Notebook: a minibinder against a DUF3515 family protein from Micrococcaceae

Target: DUF3515 family protein, Micrococcaceae (possibly one domain of it).

Target sequence: MPLLTACSSVAAVDAAPDASNPLCADMMVVLPDIIGDADRRTTTSQSTSAWGDPSKVVLRCGVQVPTPTSDPCVSVNDVDWVAHEDDKTGIWTLTTYGRTPATEVVLDPNVIPSSTVLASLADAAAKIPAQKACVSVDKSEQL

Starting binder sequence: GNVEIKPSLPEDFVENPYEMKKNFIPMVEKALLMYENLSDEEIEEVAKYYYLLLKKYLPENEESFEEFLESLKSFYRRKKRR

Co-folded model of the target and the binder:
Amino acid sequence: MPLLTACSSVAAVDAAPDASNPLCADMMVVLPDIIGDADRRTTTSQSTSAWGDPSKVVLRCGVQVPTPTSDPCVSVNDVDWVAHEDDKTGIWTLTTYGRTPATEVVLDPNVIPSSTVLASLADAAAKIPAQKACVSVDKSEQL
Amino acid sequence: GNVEIKPSLPEDFVENPYEMKKNFIPMVEKALLMYENLSDEEIEEVAKYYYLLLKKYLPENEESFEEFLESLKSFYRRKKRR
Repeated sequence: MPLLTACSSVAAVDAAPDASNPLCADMMVVLPDIIGDADRRTTTSQSTSAWGDPSKVVLRCGVQVPTPTSDPCVSVNDVDWVAHEDDKTGIWTLTTYGRTPATEVVLDPNVIPSSTVLASLADAAAKIPAQKACVSVDKSEQL
Repeated sequence: GNVEIKPSLPEDFVENPYEMKKNFIPMVEKALLMYENLSDEEIEEVAKYYYLLLKKYLPENEESFEEFLESLKSFYRRKKRR
């Protein structure tokens, strides 16, 4: 039966191009059951996940990182992401930096805090090894 | 573990001086919006990290930290008023 409890529906999410990568499976099996107050939902495709109804967070493993040099890097719990904001909708697309396959997370920061989402996903995202990292400076270096 | 957001820039970005010159300020502004409900003191703390990155990778930039900080505070306040 595709129906869940009376409060849930299946989320329609398209698979990413490299969704069948075995490293995606390693990440998917450790994804959290809840992010903030948003419960995980069943999705329609491989290596995808959604939280909340209506969805507050949508995840796809196996994406390419199409434009990382123009978007800011955010590091949460030692996982680096590049963040792209759609200027018209305010929707953020966050893509892991330096990990192959890449993982894409879509959210509206006015609906759920991005820091909460990225912190909740960090352990899972880290199952895919990093080959690059965003650069930072030591806080002890003074101006 | 604890949530730790650490100001950083993509490796590919800092290795390109033309991207740094053109897009550093817009990128920092976008990054500030990833931090929810920053106080002026928290904005200053974040700005110190980005200013150190600016001086490391684009040292010819002559903007003072005070000018940099005030532009970021002004930007953040405008966005938060909505």

Every structure and every verdict on binding below was computed; none was measured at the bench.

1. Round 1 made two swaps in the starting binder, the first running best: I5A in the N-terminal loop and F13V in helix 1. Mutant I5A + F13V; predicted class: affinity-reducing, by a plain margin. Binder I5 had packed against target S115; A5 only grazed target V74, S75 and V76. Binder F13 had made just a glancing contact with target T69, and V13 did little more, touching P68 and T69. The shorter side chain at 5 probably gave up nonpolar contact, though the pairing leaves the blame unsettled. The starting binder stayed the running best.

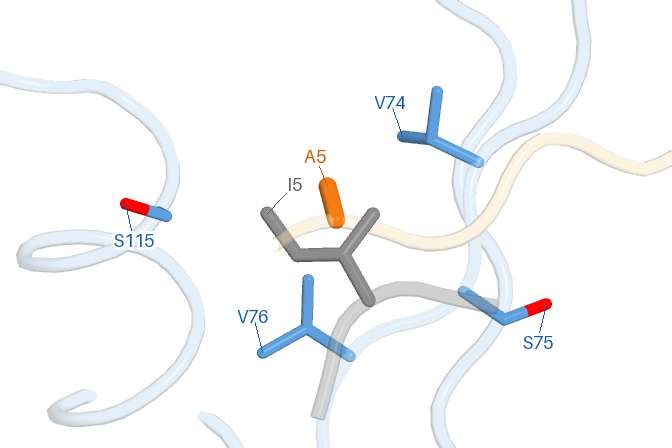
Close-up of I5A, with the old side chain in gray, the new one in orange and target residues V74, S75, V76 and S115 in blue. Only one of the repeated predictions is pictured each time, with dashes for its possible hydrogen bonds; the text follows the consensus of the predictions, so the two can differ.

2. Round 2 examined K6R + A31P, one swap in the N-terminal loop and one in helix 2. Predicted binding to the target was essentially unaffected. Binder R6 kept K6's backbone pairing with target S75 and its packing on S136, and added salt bridges to target D78 and D80. P31 still packed on target P72, as A31 had. Elsewhere, binder I5 lost its packing on target S115 and D12 its backbone hydrogen bond to Y97, which may have offset the new charge pairs. Neither swap was carried forward.

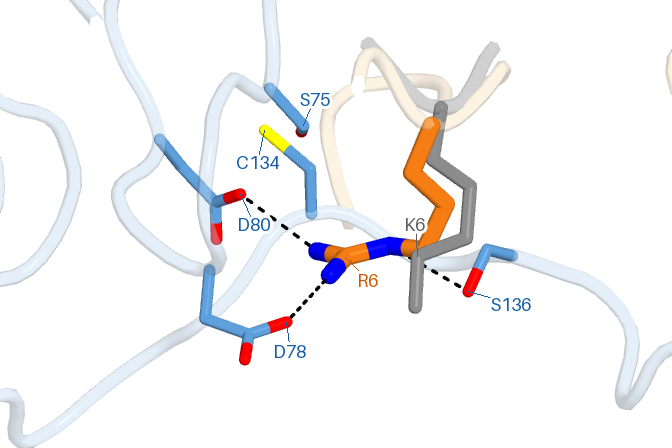
Close-up of K6R with target residues S75, D78, D80, C134 and S136.

3. Round 3 tried E45L alone, in helix 3. With it in place, the binder plausibly bound the target about the same, by prediction. Binder E45 had formed a salt bridge with target K139; L45 had no lasting contact with the target at all. Since losing an opposite-charge pair changed so little, that salt bridge probably contributed little to the predicted binding. The swap was not kept, so E45 remained.

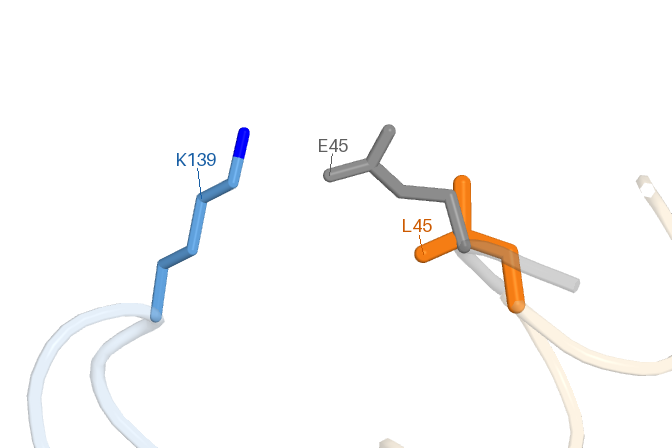
Close-up of E45L with target residue K139.

4. Round 4 paired P10L, at the end of the N-terminal loop, with A31V in helix 2. The read was a probable loss in affinity, and the model made it a large one. Yet binder L10 still packed on target C73 and Y97 and added V82, while V31 kept target P72 and added V74. Binder S8 exchanged its hydrogen bond to target S75 for backbone pairing with C73. Contacts were gained as well as lost, so they don't explain the drop. The running best was unchanged.

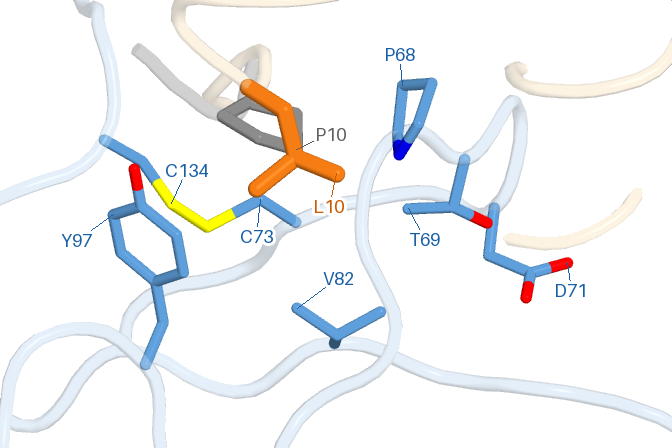
Close-up of P10L with target residues P68, T69, D71, C73, V82, Y97 and C134.

5. Round 5 combined F13E in helix 1 with L53A in helix 3. Mutant F13E + L53A; predicted class: strongly affinity-reducing. Binder F13 had only brushed target T69, whereas L53 had packed on target V135, S136 and V137. The model could no longer place the binder dependably, so no new contacts can be read. Trimming leucine to alanine removes nonpolar surface, a possible cause, but F13E changed too. Both swaps were dropped.

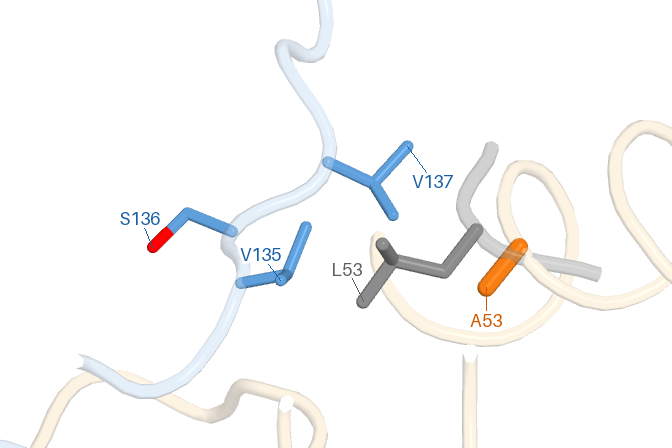
Close-up of L53A with target residues V135, S136 and V137.

6. Round 6 examined S8T in the N-terminal loop together with M34K in helix 2. Predicted binding was greatly diminished. Binder S8 had hydrogen-bonded to target S75 and packed on C134 and S136; M34 had sat against target V74, A83 and W92. Again the model settled on no reliable placement. A charged lysine is a poor match for that nonpolar patch, which may be the reason, although this round can't separate the two swaps. The starting binder remained the running best.

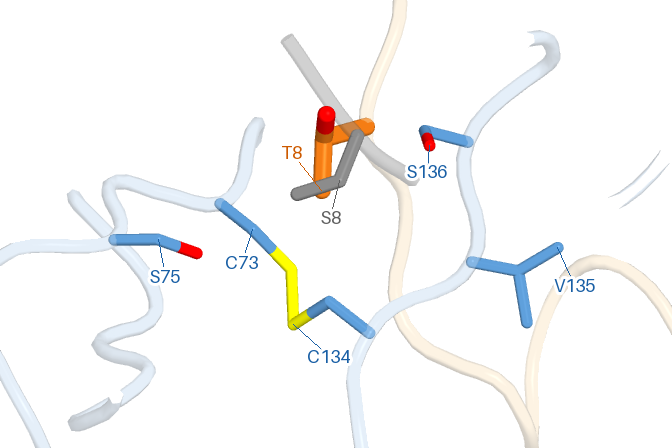
Close-up of S8T with target residues C73, S75, C134, V135 and S136.

7. Round 7 made neighboring swaps in helix 1, E11Q + D12E. With both in place, the binder plausibly bound the target better, a plain predicted gain. Binder E11 had made a backbone hydrogen bond to target Y97 and packed on Y97 and V135. Q11 kept that bond and the V135 packing, and its side chain gained a hydrogen bond to the backbone of target A133. E12 kept D12's salt bridge with target K132 while packing on Y97. The longer acid may reach both partners more easily, but the swaps weren't tested apart. Both were carried forward in a new running best.

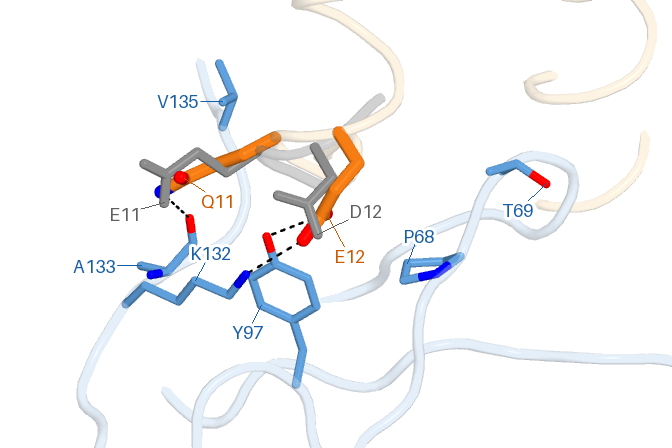
Close-up of E11Q and D12E with target residues P68, T69, Y97, K132, A133 and V135.

8. Round 8 added I5V, in the N-terminal loop, and Y50W, in helix 3, to the Q11/E12 design. The read was a probable loss in affinity, plain rather than large in the model. Binder I5 had packed on target V74 and S115; V5 merely skimmed V74, S75 and V76. Binder Y50 had lightly touched target C73, and W50 held no stable contact. As with alanine in round 1, a side chain smaller than isoleucine probably filled this spot less well, though Y50W may share the blame. The running best held.

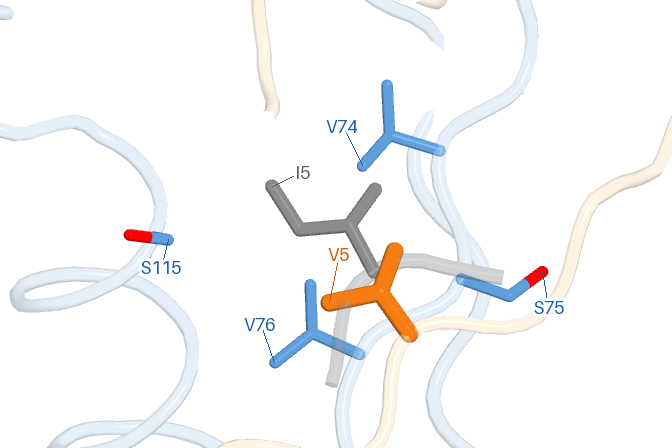
Close-up of I5V with target residues V74, S75, V76 and S115.

9. Round 9 joined A31I in helix 2 to L52K in helix 3. Mutant A31I + L52K; predicted class: strongly affinity-reducing. Binder I31 packed on target P72 just as A31 had. Binder L52 had packed on target V137 and L143; K52 kept V137, lost L143 and gained a hydrogen bond to the backbone of target E141. Placing a charge where leucine met nonpolar residues is a likely cost, one the new bond did not repay. Neither swap was kept.

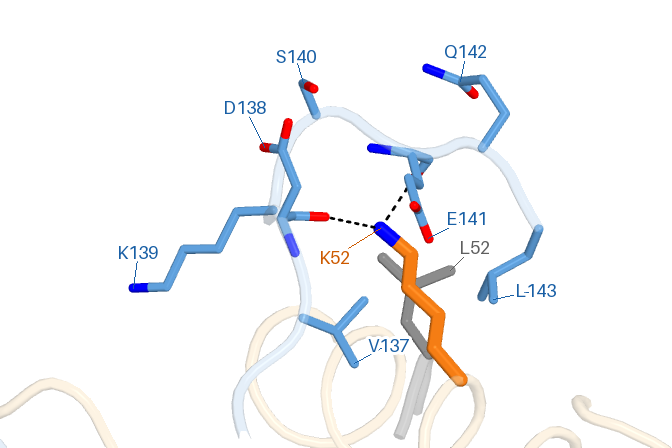
Close-up of L52K with target residues V137, D138, K139, S140, E141, Q142 and L143.

10. Round 10 examined M34L alone, in helix 2. Predicted binding was enhanced, by a plain margin. Binder L34 kept M34's packing on target V74, W92 and L94, and added both packing on and a backbone hydrogen bond to target S114. Leucine keeps the position nonpolar, which suits this patch, and the added S114 contacts may account for the gain. With no other swap in the round, the credit belongs to M34L. It joined Q11 and E12 in the new running best.

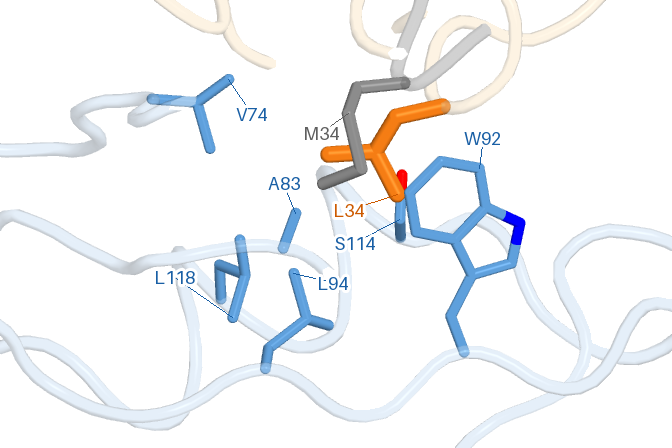
Close-up of M34L with target residues V74, A83, W92, L94, S114 and L118.

11. Round 11 tried E36A, in the loop after helix 2, with L53K in helix 3. With these in place, the binder plausibly bound the target much worse, by prediction. Binder E36 had only grazed target P109, and A36 grazed P109 and N110. Binder L53 had packed on target S136 and V137; K53 kept neither and just touched E141. Losing nonpolar packing at 53 is the likelier cause, though E36A came along with it. The running best stood.

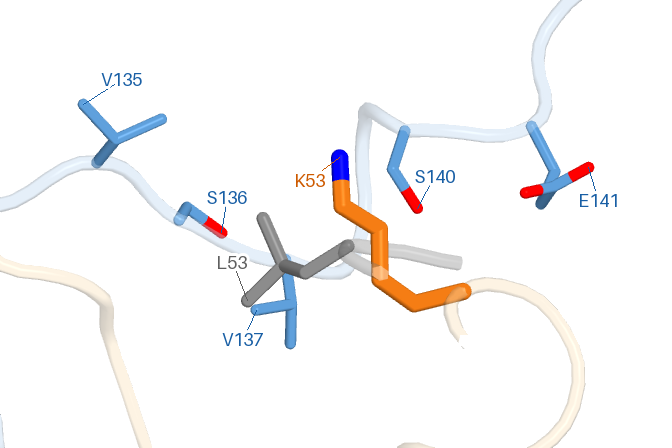
Close-up of L53K with target residues V135, S136, V137, S140 and E141.

12. Round 12 put A31T in helix 2 and L52E in helix 3. The read was a probable loss in affinity, again a large one in the model. Binder T31 met target P72 more loosely than A31 had. Binder E52 still packed on target V137 but lost L52's contact with Q142. Round 9 placed the opposite charge at 52 and also fell far, so charge of either sign seems unwelcome there, with the caveat that residue 31 changed both times. Both swaps were discarded.

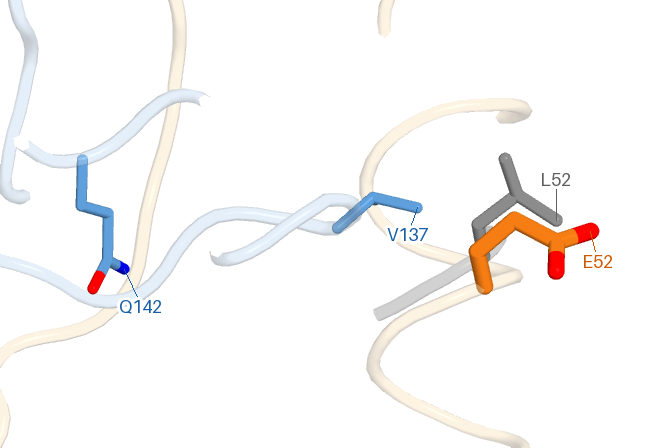
Close-up of L52E with target residues V137 and Q142.

13. Round 13 made two helix 2 swaps, E19A + L33S. Mutant E19A + L33S; predicted class: affinity-neutral. Binder A19 brushed target T69 as E19 had, and S33 still packed on target W92 as L33 had. Binder K79 picked up a salt bridge with target E85, while Y49 lost its hydrogen bond to Q142. With the direct contacts preserved, little change is unsurprising. The running best kept E19 and L33.

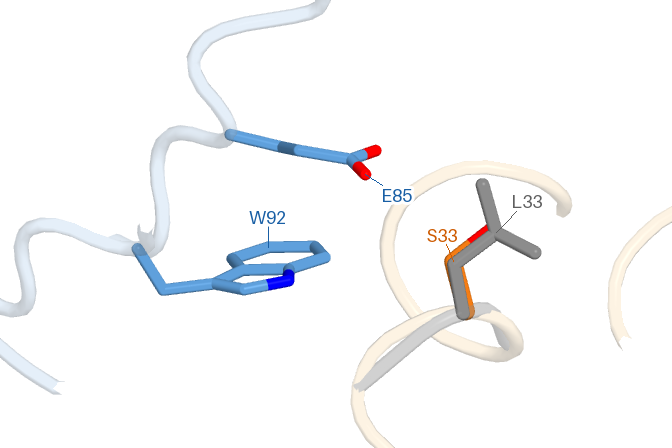
Close-up of L33S with target residues E85 and W92.

14. Round 14 examined L9I in the N-terminal loop with M27F in helix 2. Predicted binding was greatly diminished. Binder I9 kept the backbone pairing with target V135. Binder F27 held target D71 and P72, gave up S70 and gained C73. Nearby, binder S8 lost its backbone pairing with target C73, and K30 its hydrogen bond to the backbone of S70. Those losses may matter, but the contacts don't clearly explain so large a fall. Neither swap was carried forward.

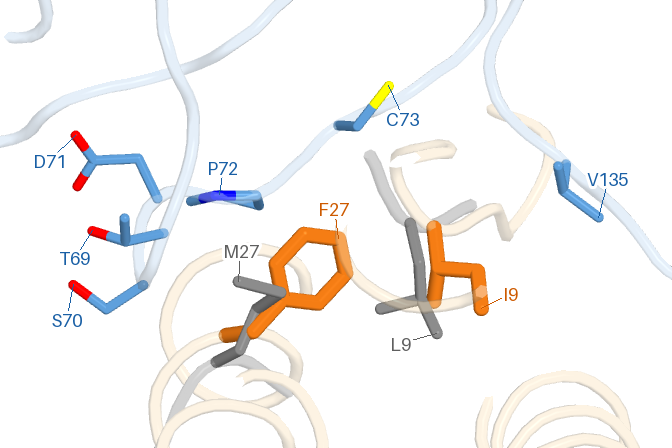
Close-up of M27F and L9I with target residues T69, S70, D71, P72, C73 and V135.

15. Round 15 brought S8T back, now with M20A in helix 2. With both in place, the binder plausibly bound the target better, a plain predicted gain. Binder T8 kept both of S8's hydrogen bonds to target C73, one between backbones and one from its side chain, and lost only the packing on S136. Neither M20 nor A20 had a steady target contact. Threonine retains serine's hydroxyl, consistent with the bonds surviving, but the gain can't be assigned to either swap. Both entered the new running best.

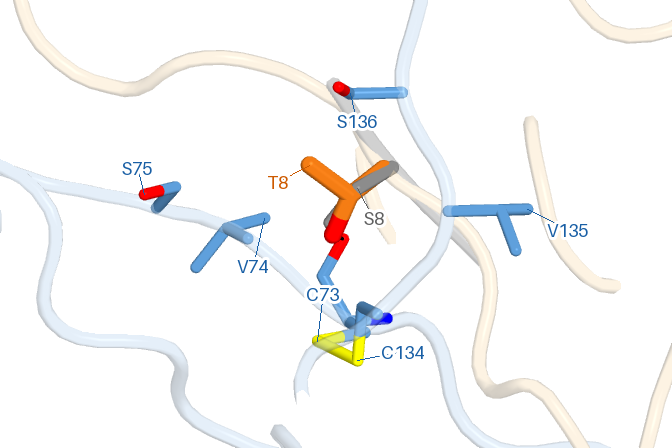
Close-up of S8T with target residues C73, V74, S75, C134, V135 and S136.

16. Round 16 tested E12Q in helix 1 with E36L in the following loop region after helix 2. The read was a probable loss in affinity, large in the model. Binder E12 had bridged to target K132 and hydrogen-bonded to and packed on Y97; Q12 had none of these and packed on P68 instead. Binder L36 contacted target P109 more weakly than E36 had. Glutamine has no charge to pair with K132, a likely part of the cost, though E36L was present too. The running best was unchanged.

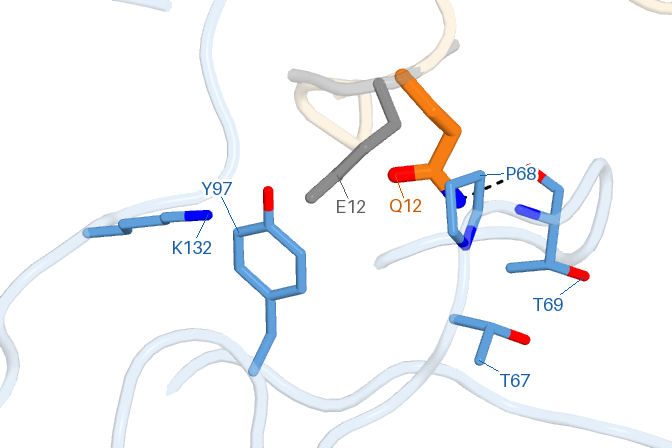
Close-up of E12Q with target residues T67, P68, T69, Y97 and K132.

17. Round 17 combined K6Y, in the N-terminal loop, with Y49F, in helix 3. Mutant K6Y + Y49F; predicted class: strongly affinity-reducing. Binder Y6 kept the backbone pairing with target S75 but lost K6's side-chain hydrogen bond to the backbone of V137, packing on K139 instead. Binder F49 traded Y49's contacts with target V137 and K139 for Q142. Salt bridge E45 to K139 also vanished. The lost hydrogen bond at 6 may have hurt, but the swaps can't be separated. Neither was kept.

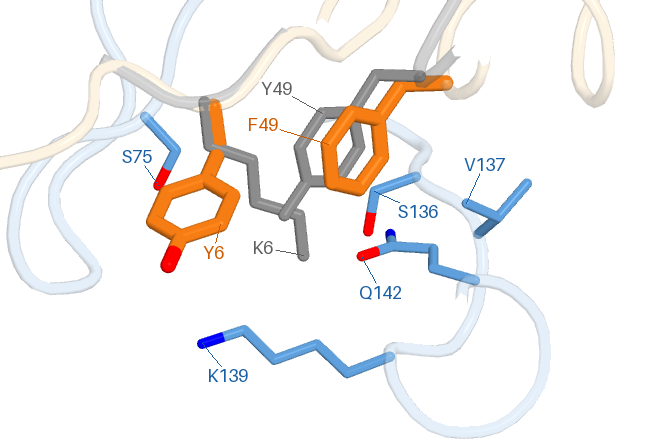
Close-up of K6Y and Y49F with target residues S75, S136, V137, K139 and Q142.

The overall best was the round 15 design, carrying S8T, E11Q, D12E, M20A and M34L. Its predicted binding was far better than the starting binder's, and its modelled interface was confident.

Final binder sequence: GNVEIKPTLPQEFVENPYEAKKNFIPMVEKALLLYENLSDEEIEEVAKYYYLLLKKYLPENEESFEEFLESLKSFYRRKKRR

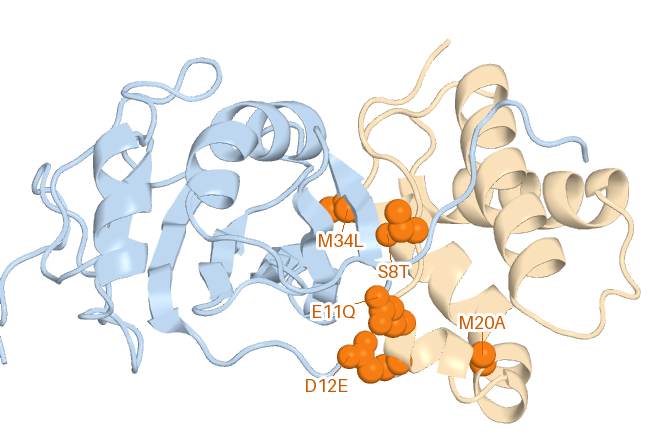
The whole final complex, with the target pale blue, the binder pale orange and the side chains that differ from the start shown as orange spheres.

What this target wants from a binder, as far as the predictions favor anything, is a nonpolar core framed by well-placed polar contacts. The clearest lesson is at binder 34, where leucine beat methionine on its own against target V74, W92, L94 and S114; lysine there belonged to a pair that failed badly. In helix 3, the predictions favor leucine at 52 and 53, facing target V137 and its neighbors. Charge at 52, and alanine or lysine at 53, are best avoided, though each was tried beside another swap. Isoleucine at 5 looks preferable to alanine or valine, with the same doubt.

Along the N-terminal loop, binder residues 6, 8 and 9 pair backbone to backbone with target S75, C73 and V135. Lysine or arginine seems acceptable at 6, tyrosine riskier. Threonine at 8 fits the best design, but its own share of the gain is unknown. In helix 1, glutamine at 11 and glutamate at 12 are favored together, meeting target A133, Y97 and K132; keeping the negative charge at 12 looks prudent. The E45 salt bridge to target K139 appears dispensable, since removing it alone changed little.